Designing a nanobody against Prevotella ClpS

Our target is ClpS, the ATP-dependent Clp protease adapter protein from Prevotella: MPQQQSDIRQKTRYKKPRMYKVTMHNDNITTMEFVIKVLIEIFHRTPDDAEQLMLKIHHEGSAMIGVYTYDMARTKVRTVTLMAQEKGFPLKTTYEPE

Our starting binder is this nanobody: EVQLAESGGGLVEPGGSLRLSCAASGRISSISYMGWGRQAPGKQRELVATINSGGGTYYVDSVKGRFTISRDNAKNTVYLQMNSLKPEDTAVYYCNAIRPSSSFGASSSWGQGTQVTVSS

The two are predicted to dock like this:
Amino acid sequence: MPQQQSDIRQKTRYKKPRMYKVTMHNDNITTMEFVIKVLIEIFHRTPDDAEQLMLKIHHEGSAMIGVYTYDMARTKVRTVTLMAQEKGFPLKTTYEPE
Amino acid sequence: EVQLAESGGGLVEPGGSLRLSCAASGRISSISYMGWGRQAPGKQRELVATINSGGGTYYVDSVKGRFTISRDNAKNTVYLQMNSLKPEDTAVYYCNAIRPSSSFGASSSWGQGTQVTVSS
Repeated sequence: MPQQQSDIRQKTRYKKPRMYKVTMHNDNITTMEFVIKVLIEIFHRTPDDAEQLMLKIHHEGSAMIGVYTYDMARTKVRTVTLMAQEKGFPLKTTYEPE
Repeated sequence: EVQLAESGGGLVEPGGSLRLSCAASGRISSISYMGWGRQAPGKQRELVATINSGGGTYYVDSVKGRFTISRDNAKNTVYLQMNSLKPEDTAVYYCNAIRPSSSFGASSSWGQGTQVTVSS
């Protein structure tokens, strides 16, 4: 009898690390220049991609920046938070299971 | 410091075309990007197209191949040529202009909007 649906989900869960979606959120204080810098330096986007993502967040309120393992997502979000705090910006990035 | 005036919206049948214009005035020398967003009834505003100071363009997938953004630097004006219009394109279209030092969410980088309605 079929164990396929149970086995498939179990194998997928065990073979793949749980991935986390990182989202960056719009605010009225952080500068667009700073957002582009973060996207390039922390998220390794090309300048053109960083511009595109910044504009998407501006137009739409938020955008998914990338999908990473837990440790990578946590480290990136923490680094962005510290960089923003140093400049006095309330830039919010979040991570959650995909 | 930057004033934006949109025009060119209207009512058009599916498959038709419209050309939107956005004239920028004021402190325009530092503008890095100009572009268009749209907001359909009951939906969030979405990015449609942008053009940077070097002429690089971007389009959201749903309009790629149908819409063309261009600019006339002498007139400080960007255009959105919208071809093969569909009912799903019905929205208020907003122009914006972006300076590097502008605050991320500042509403002053948006125009007043122009209505585009595509209906059979």

The site includes a target loop, Asn26 to Thr31, and helical residues from Met32 to Ile36 and Glu51 to Glu60. The nanobody's CDR3 loop runs along the target loop, while CDR1, CDR2 and the framework meet the helical surface. Residues are numbered sequentially along each chain, not by an antibody scheme.

All structures and binding outcomes here are computed predictions, not measurements. Each step mutates the running best and is compared with it.

We begin in CDR3 with Phe104 to Ile, which is predicted to bind better. Like the ring, isoleucine nestles against target Asn26, Val35, Met54 and Ile57, but it trades packing on Thr30 for Asp27 and His58. A smaller hydrophobic group may fit this pocket more comfortably. We carry Ile104 forward.

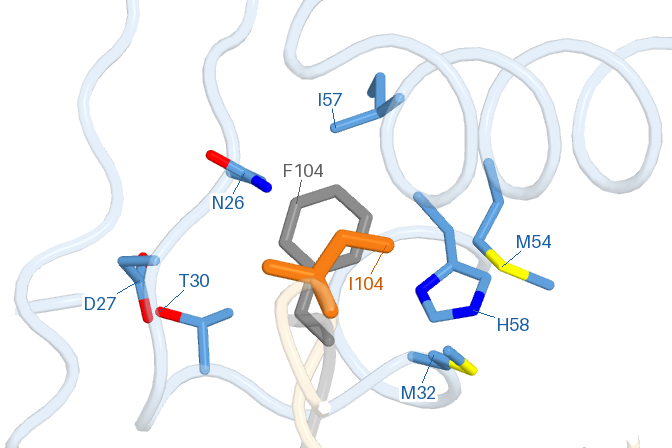
Phe104 to Ile, with the old side chain gray, the new one orange, and target residues, including Asn26, Met54 and Ile57, blue. The close-ups each come from a single predicted structure, whose polar contacts are dashed; a bond that most other predictions lack is treated as absent in the text.

Next, Tyr33 to Phe in CDR1 underperforms in silico. The ring still lies against target Glu51, Met54 and Leu55, but without its hydroxyl it cannot hydrogen-bond to Glu51, which is the likely cost. We keep tyrosine.

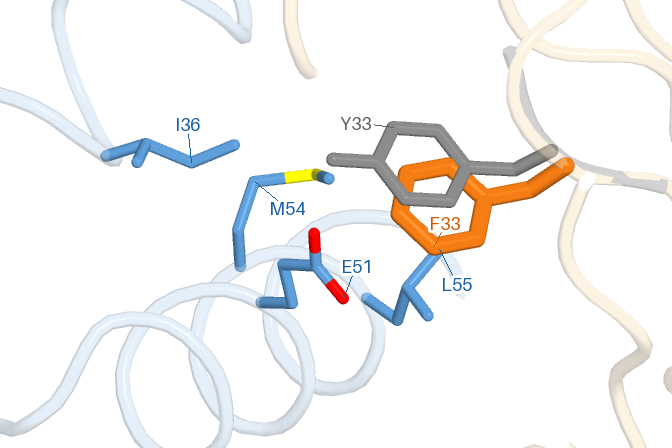
Tyr33 to Phe, with target Glu51, Met54 and Leu55.

Ala106 to Asn, in CDR3, leaves predicted binding about the same. Either side chain only grazes target Asn28 and His58, and alanine stays.

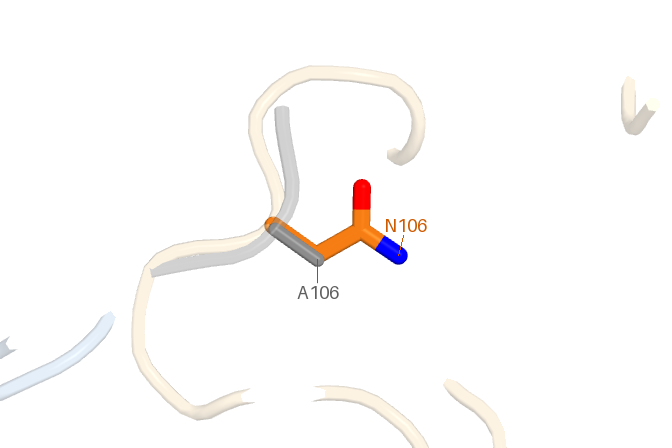
Ala106 to Asn, with no target residue near enough to draw.

At the base of CDR3, Asn96 to Tyr is expected to reduce affinity. Tyrosine still touches target His59 but gives up asparagine's hydrogen bond to His58. Binder Trp110 also loses contact with that histidine, suggesting that the ring crowds its neighbours.

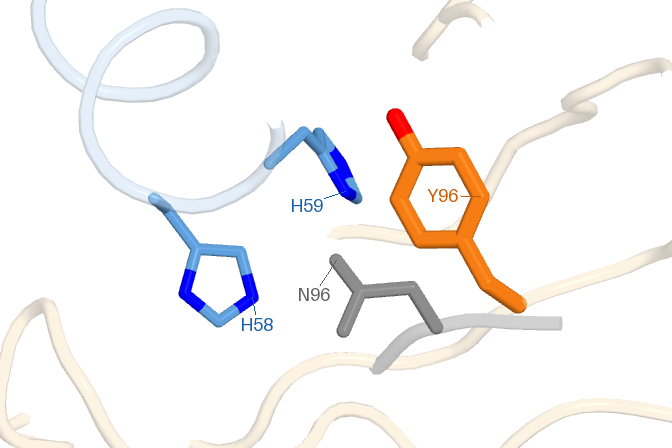
Asn96 to Tyr, beside target His58 and His59.

Asn96 to Arg is predicted to bind worse too. Arginine keeps the bond to target His58 but loses the His59 contact. Perhaps a short polar side chain engages these histidines together more easily, and we retain Asn96.

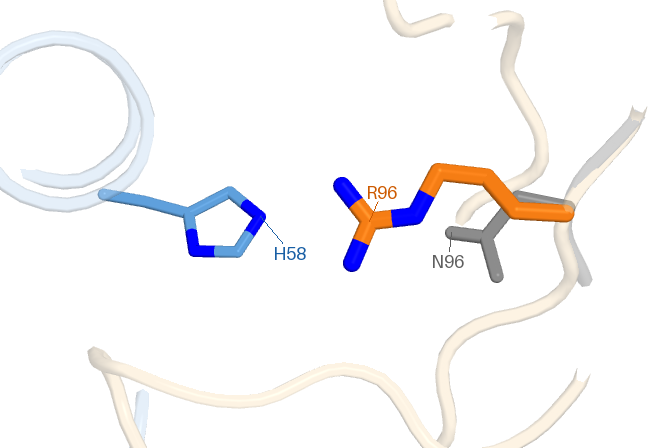
Asn96 to Arg near target His58, with the old binder laid onto the new pose.

Further along CDR3, Pro100 to Ile is predicted to diminish binding sharply. Packing against target Glu33 survives, but the backbone hydrogen bonds to Met32 and Glu33 disappear. Proline's ring may help hold the loop in a suitable shape.

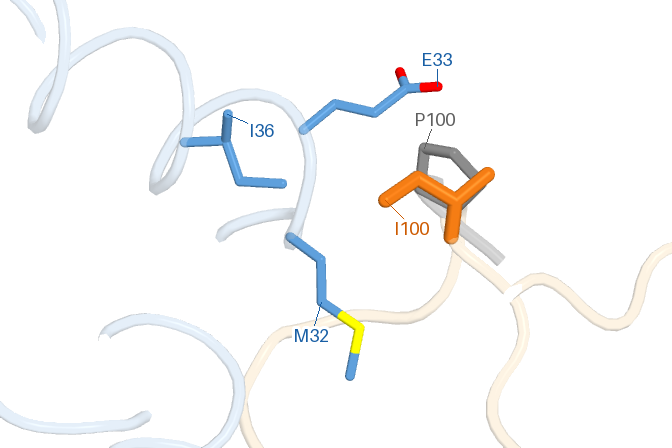
Pro100 to Ile, with target Met32, Glu33 and Ile36.

With Ile104 to Tyr, the nanobody is less likely to bind, by the model. The residue loses its pocket contacts and its backbone bonds to target Thr30 and His58, merely brushing Thr31. A large ring with a polar tip probably suits this mostly hydrophobic pocket poorly. Isoleucine remains.

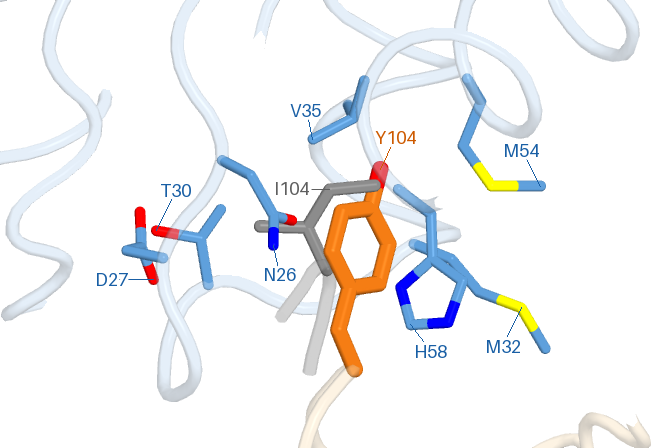
Ile104 to Tyr, with target Thr30, Val35, Met54 and His58.

Pro100 to Tyr underperforms in silico. It touches target Glu33 without proline's backbone bonds, and binder Ile104 slips away from target Asn26 and His58. The disturbance seems to travel along the loop.

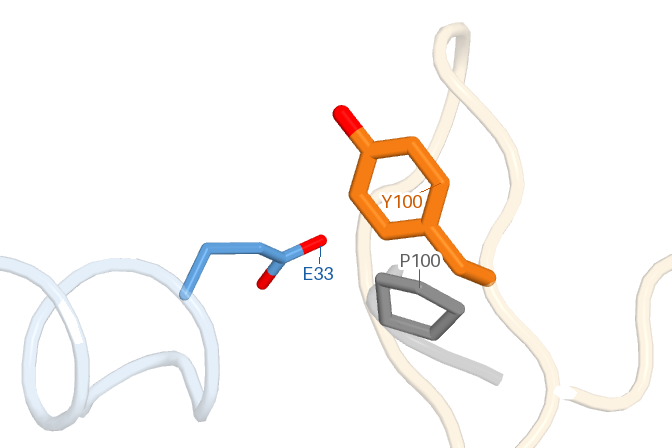
Pro100 to Tyr near target Glu33, with the old binder laid onto the new pose.

Pro100 to Lys is predicted to bind about equally well. Lysine loses the packing on target Glu33 but preserves the backbone bonds to Met32 and Glu33, so it can apparently adopt the needed shape. With no gain, proline stays.

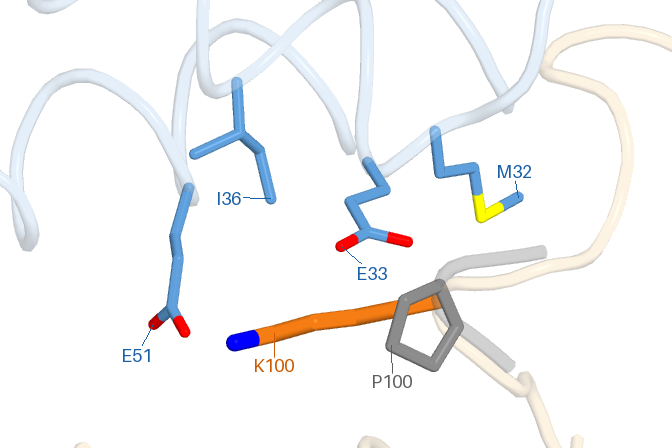
Pro100 to Lys, with target Met32, Glu33, Ile36 and Glu51.

Our next step, Ile98 to Leu in CDR3, is predicted to boost binding greatly. Both isomers rest against target Met32 and His58, so their partners do not explain the gain. Moving the branch one carbon outward may improve the fit. Leu98 joins the running best.

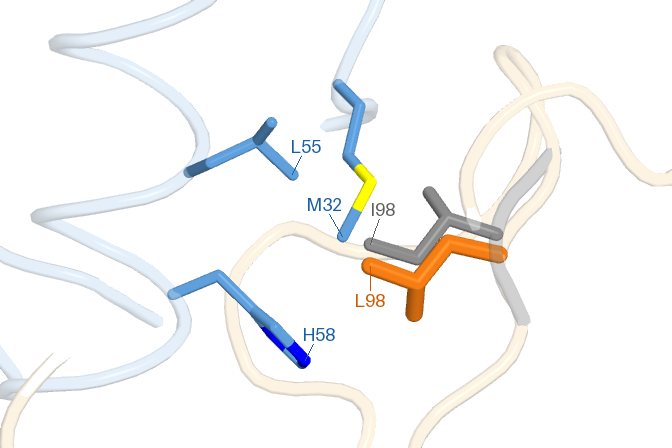
Ile98 to Leu, with target Met32, Leu55 and His58.

Now take Asn52 to Ser in CDR2 together with Ser103 to Pro in CDR3, a pair expected to enhance affinity. Ser52 keeps the hydrogen bond to target Glu51, though not the packing, and Pro103 meets target Asn28 and Ile29 as serine did. Among other shifts, binder Thr50 gains a hydrogen bond to target His59. Proline may stiffen the loop, but we cannot credit either mutation alone. Both go forward.

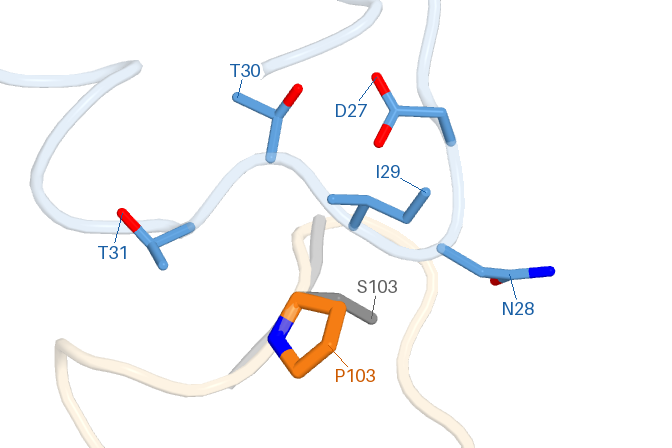
Ser103 to Pro, beside the target loop from Asp27 to Thr31.

Tyr33 to Phe with Ser102 to Gln is predicted to bind far worse. Phe33 loses tyrosine's contact with target Met32, while Gln102 in CDR3 now presses against that methionine. This step cannot apportion the blame, and we keep neither.

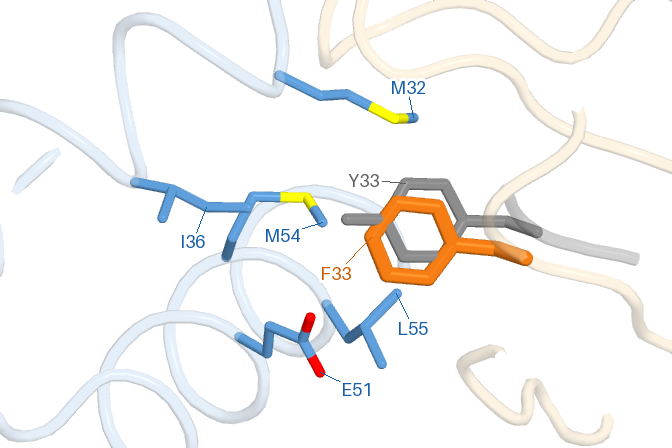
Tyr33 to Phe, with target Met32, Glu51, Met54 and Leu55.

Combining Pro100 to Lys with Ser101 to His is expected to reduce affinity. His101 gains a hydrogen bond to target Glu33, which serine hardly reached, but Lys100 lacks the backbone bond to target Met32. That may be a poor trade, and the pair is dropped.

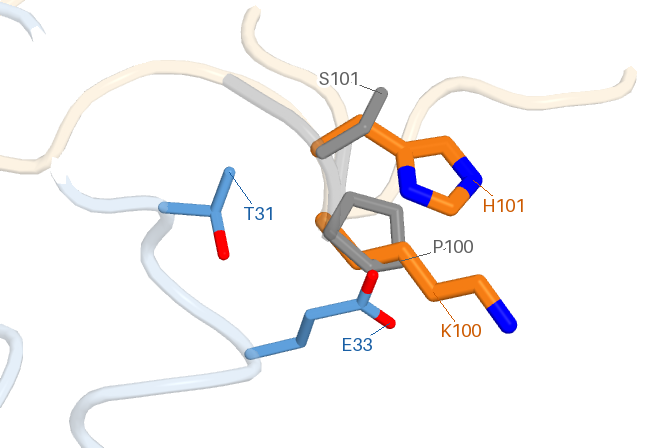
Pro100 to Lys and Ser101 to His, with target Thr31 and Glu33.

Ser102 to Gln alone makes the nanobody much less likely to bind, by the model, so it could account for the loss seen alongside Phe33. Its backbone bond to target Met32 persists, and its side chain adds packing there. The contacts show no obvious defect, though the longer chain may crowd the loop. Serine stays.

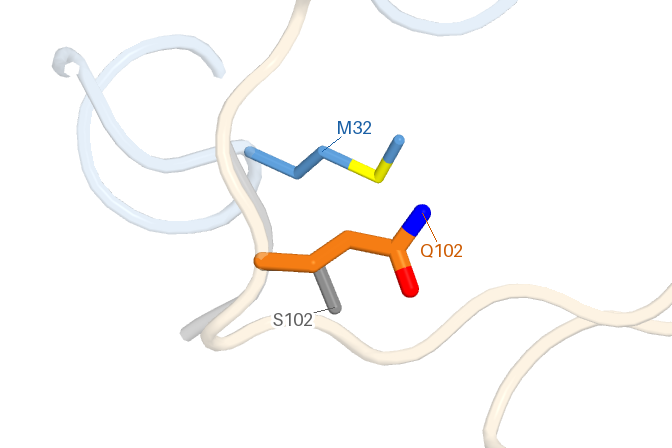
Ser102 to Gln, beside target Met32.

Gly105 to Ser, in CDR3, makes little difference in silico. Serine keeps the backbone bond to target Asp27, touches Asn26 and Asp27, and adds hydrogen bonds to the backbone of Asp27 and Asn28. These may simply replace bonds to water.

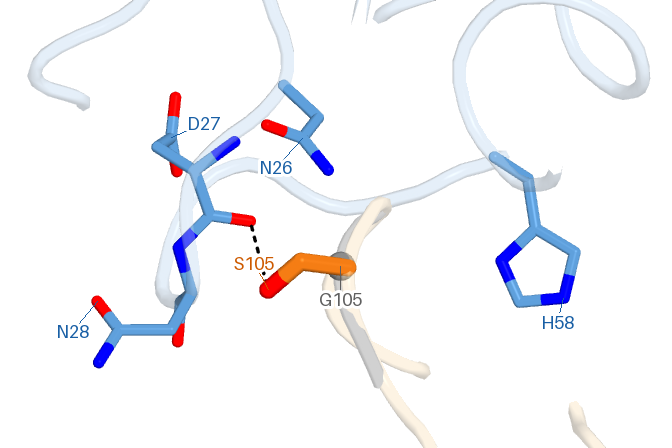
Gly105 to Ser, with target Asn26, Asp27 and Asn28.

Gly105 to Asn likewise leaves expected affinity about level. It retains the backbone bond and spreads across target Asn26, Asp27 and Asn28. There seems to be room here but little reward for filling it, so glycine remains.

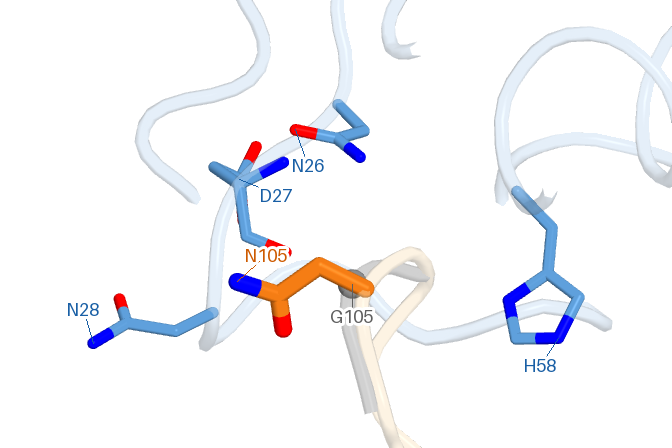
Gly105 to Asn, with target Asn26, Asp27 and Asn28.

Gly54 to Arg in CDR2, with Arg99 to Ser in CDR3, is predicted to bind much as before. Where glycine had no steady partner, Arg54 forms salt bridges with target Asp48 and Glu51. Binder position 99 only skims target Met32 either way. The bridges may be worth little, or the mutations may cancel, and neither is kept.

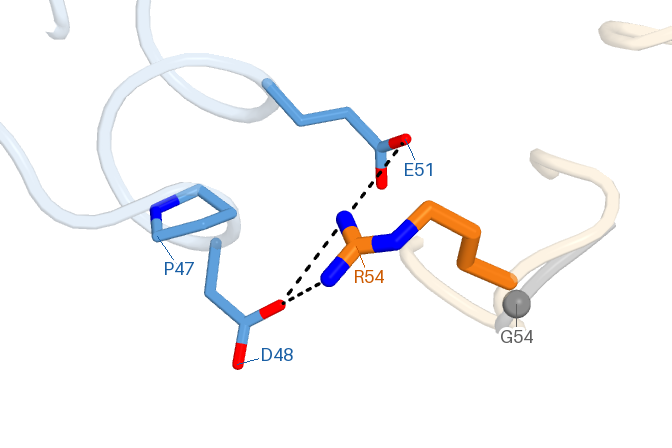
Gly54 to Arg, with target Pro47, Asp48 and Glu51.

Pro100 to Val underperforms badly in silico and is set aside. Valine keeps the backbone bonds to target Met32 and Glu33, so those alone are not enough. Elsewhere, binder Leu47 and Thr50 lose packing on target His58 and His59, respectively. Valine and isoleucine, the most damaging replacements here, both branch next to the backbone, which may strain the loop.

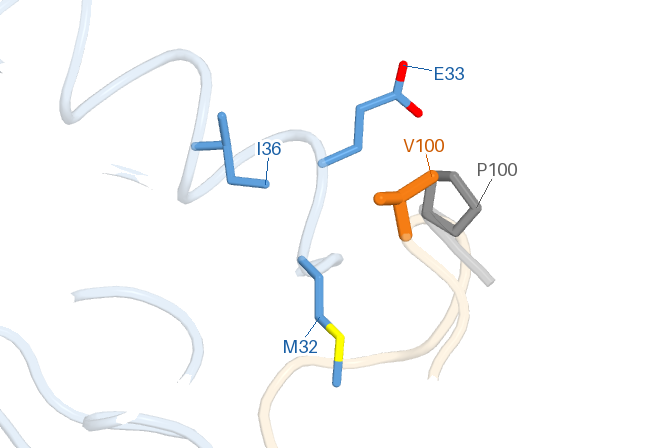
Pro100 to Val, with target Met32, Glu33 and Ile36.

The best design overall therefore carries Asn52 to Ser, Ile98 to Leu, Ser103 to Pro and Phe104 to Ile. It is predicted to bind far better than the start, with a confidently modelled interface.

Here is its sequence: EVQLAESGGGLVEPGGSLRLSCAASGRISSISYMGWGRQAPGKQRELVATISSGGGTYYVDSVKGRFTISRDNAKNTVYLQMNSLKPEDTAVYYCNALRPSSPIGASSSWGQGTQVTVSS

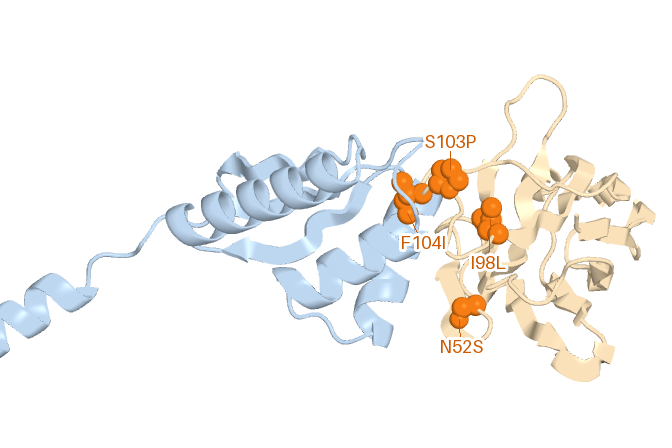
The final complex, with the target pale blue, the binder pale orange, and side chains that differ from the start as orange spheres.

So what does ClpS want from a binder? The predictions favor a CDR3 whose backbone pairs with target Asp27, Thr30, Met32 and Glu33, anchored by aliphatic side chains: Ile104 in the pocket by target Val35, Met54 and Ile57, and Leu98 against target Met32 and His58. On the binder, they also favor Tyr33 across the helical surface, compact Asn96 and Ser102, and Ser52 with Pro103 as a pair. Proline suits position 100, though lysine alone is tolerated.

They argue against tyrosine at binder position 104, bulk at 96 or 102, valine, isoleucine or tyrosine at 100, and removing the Tyr33 hydroxyl. Extra polar contacts at the edges bring no clear predicted gain, so the shape of the loop and the fit of its anchors seem to matter most.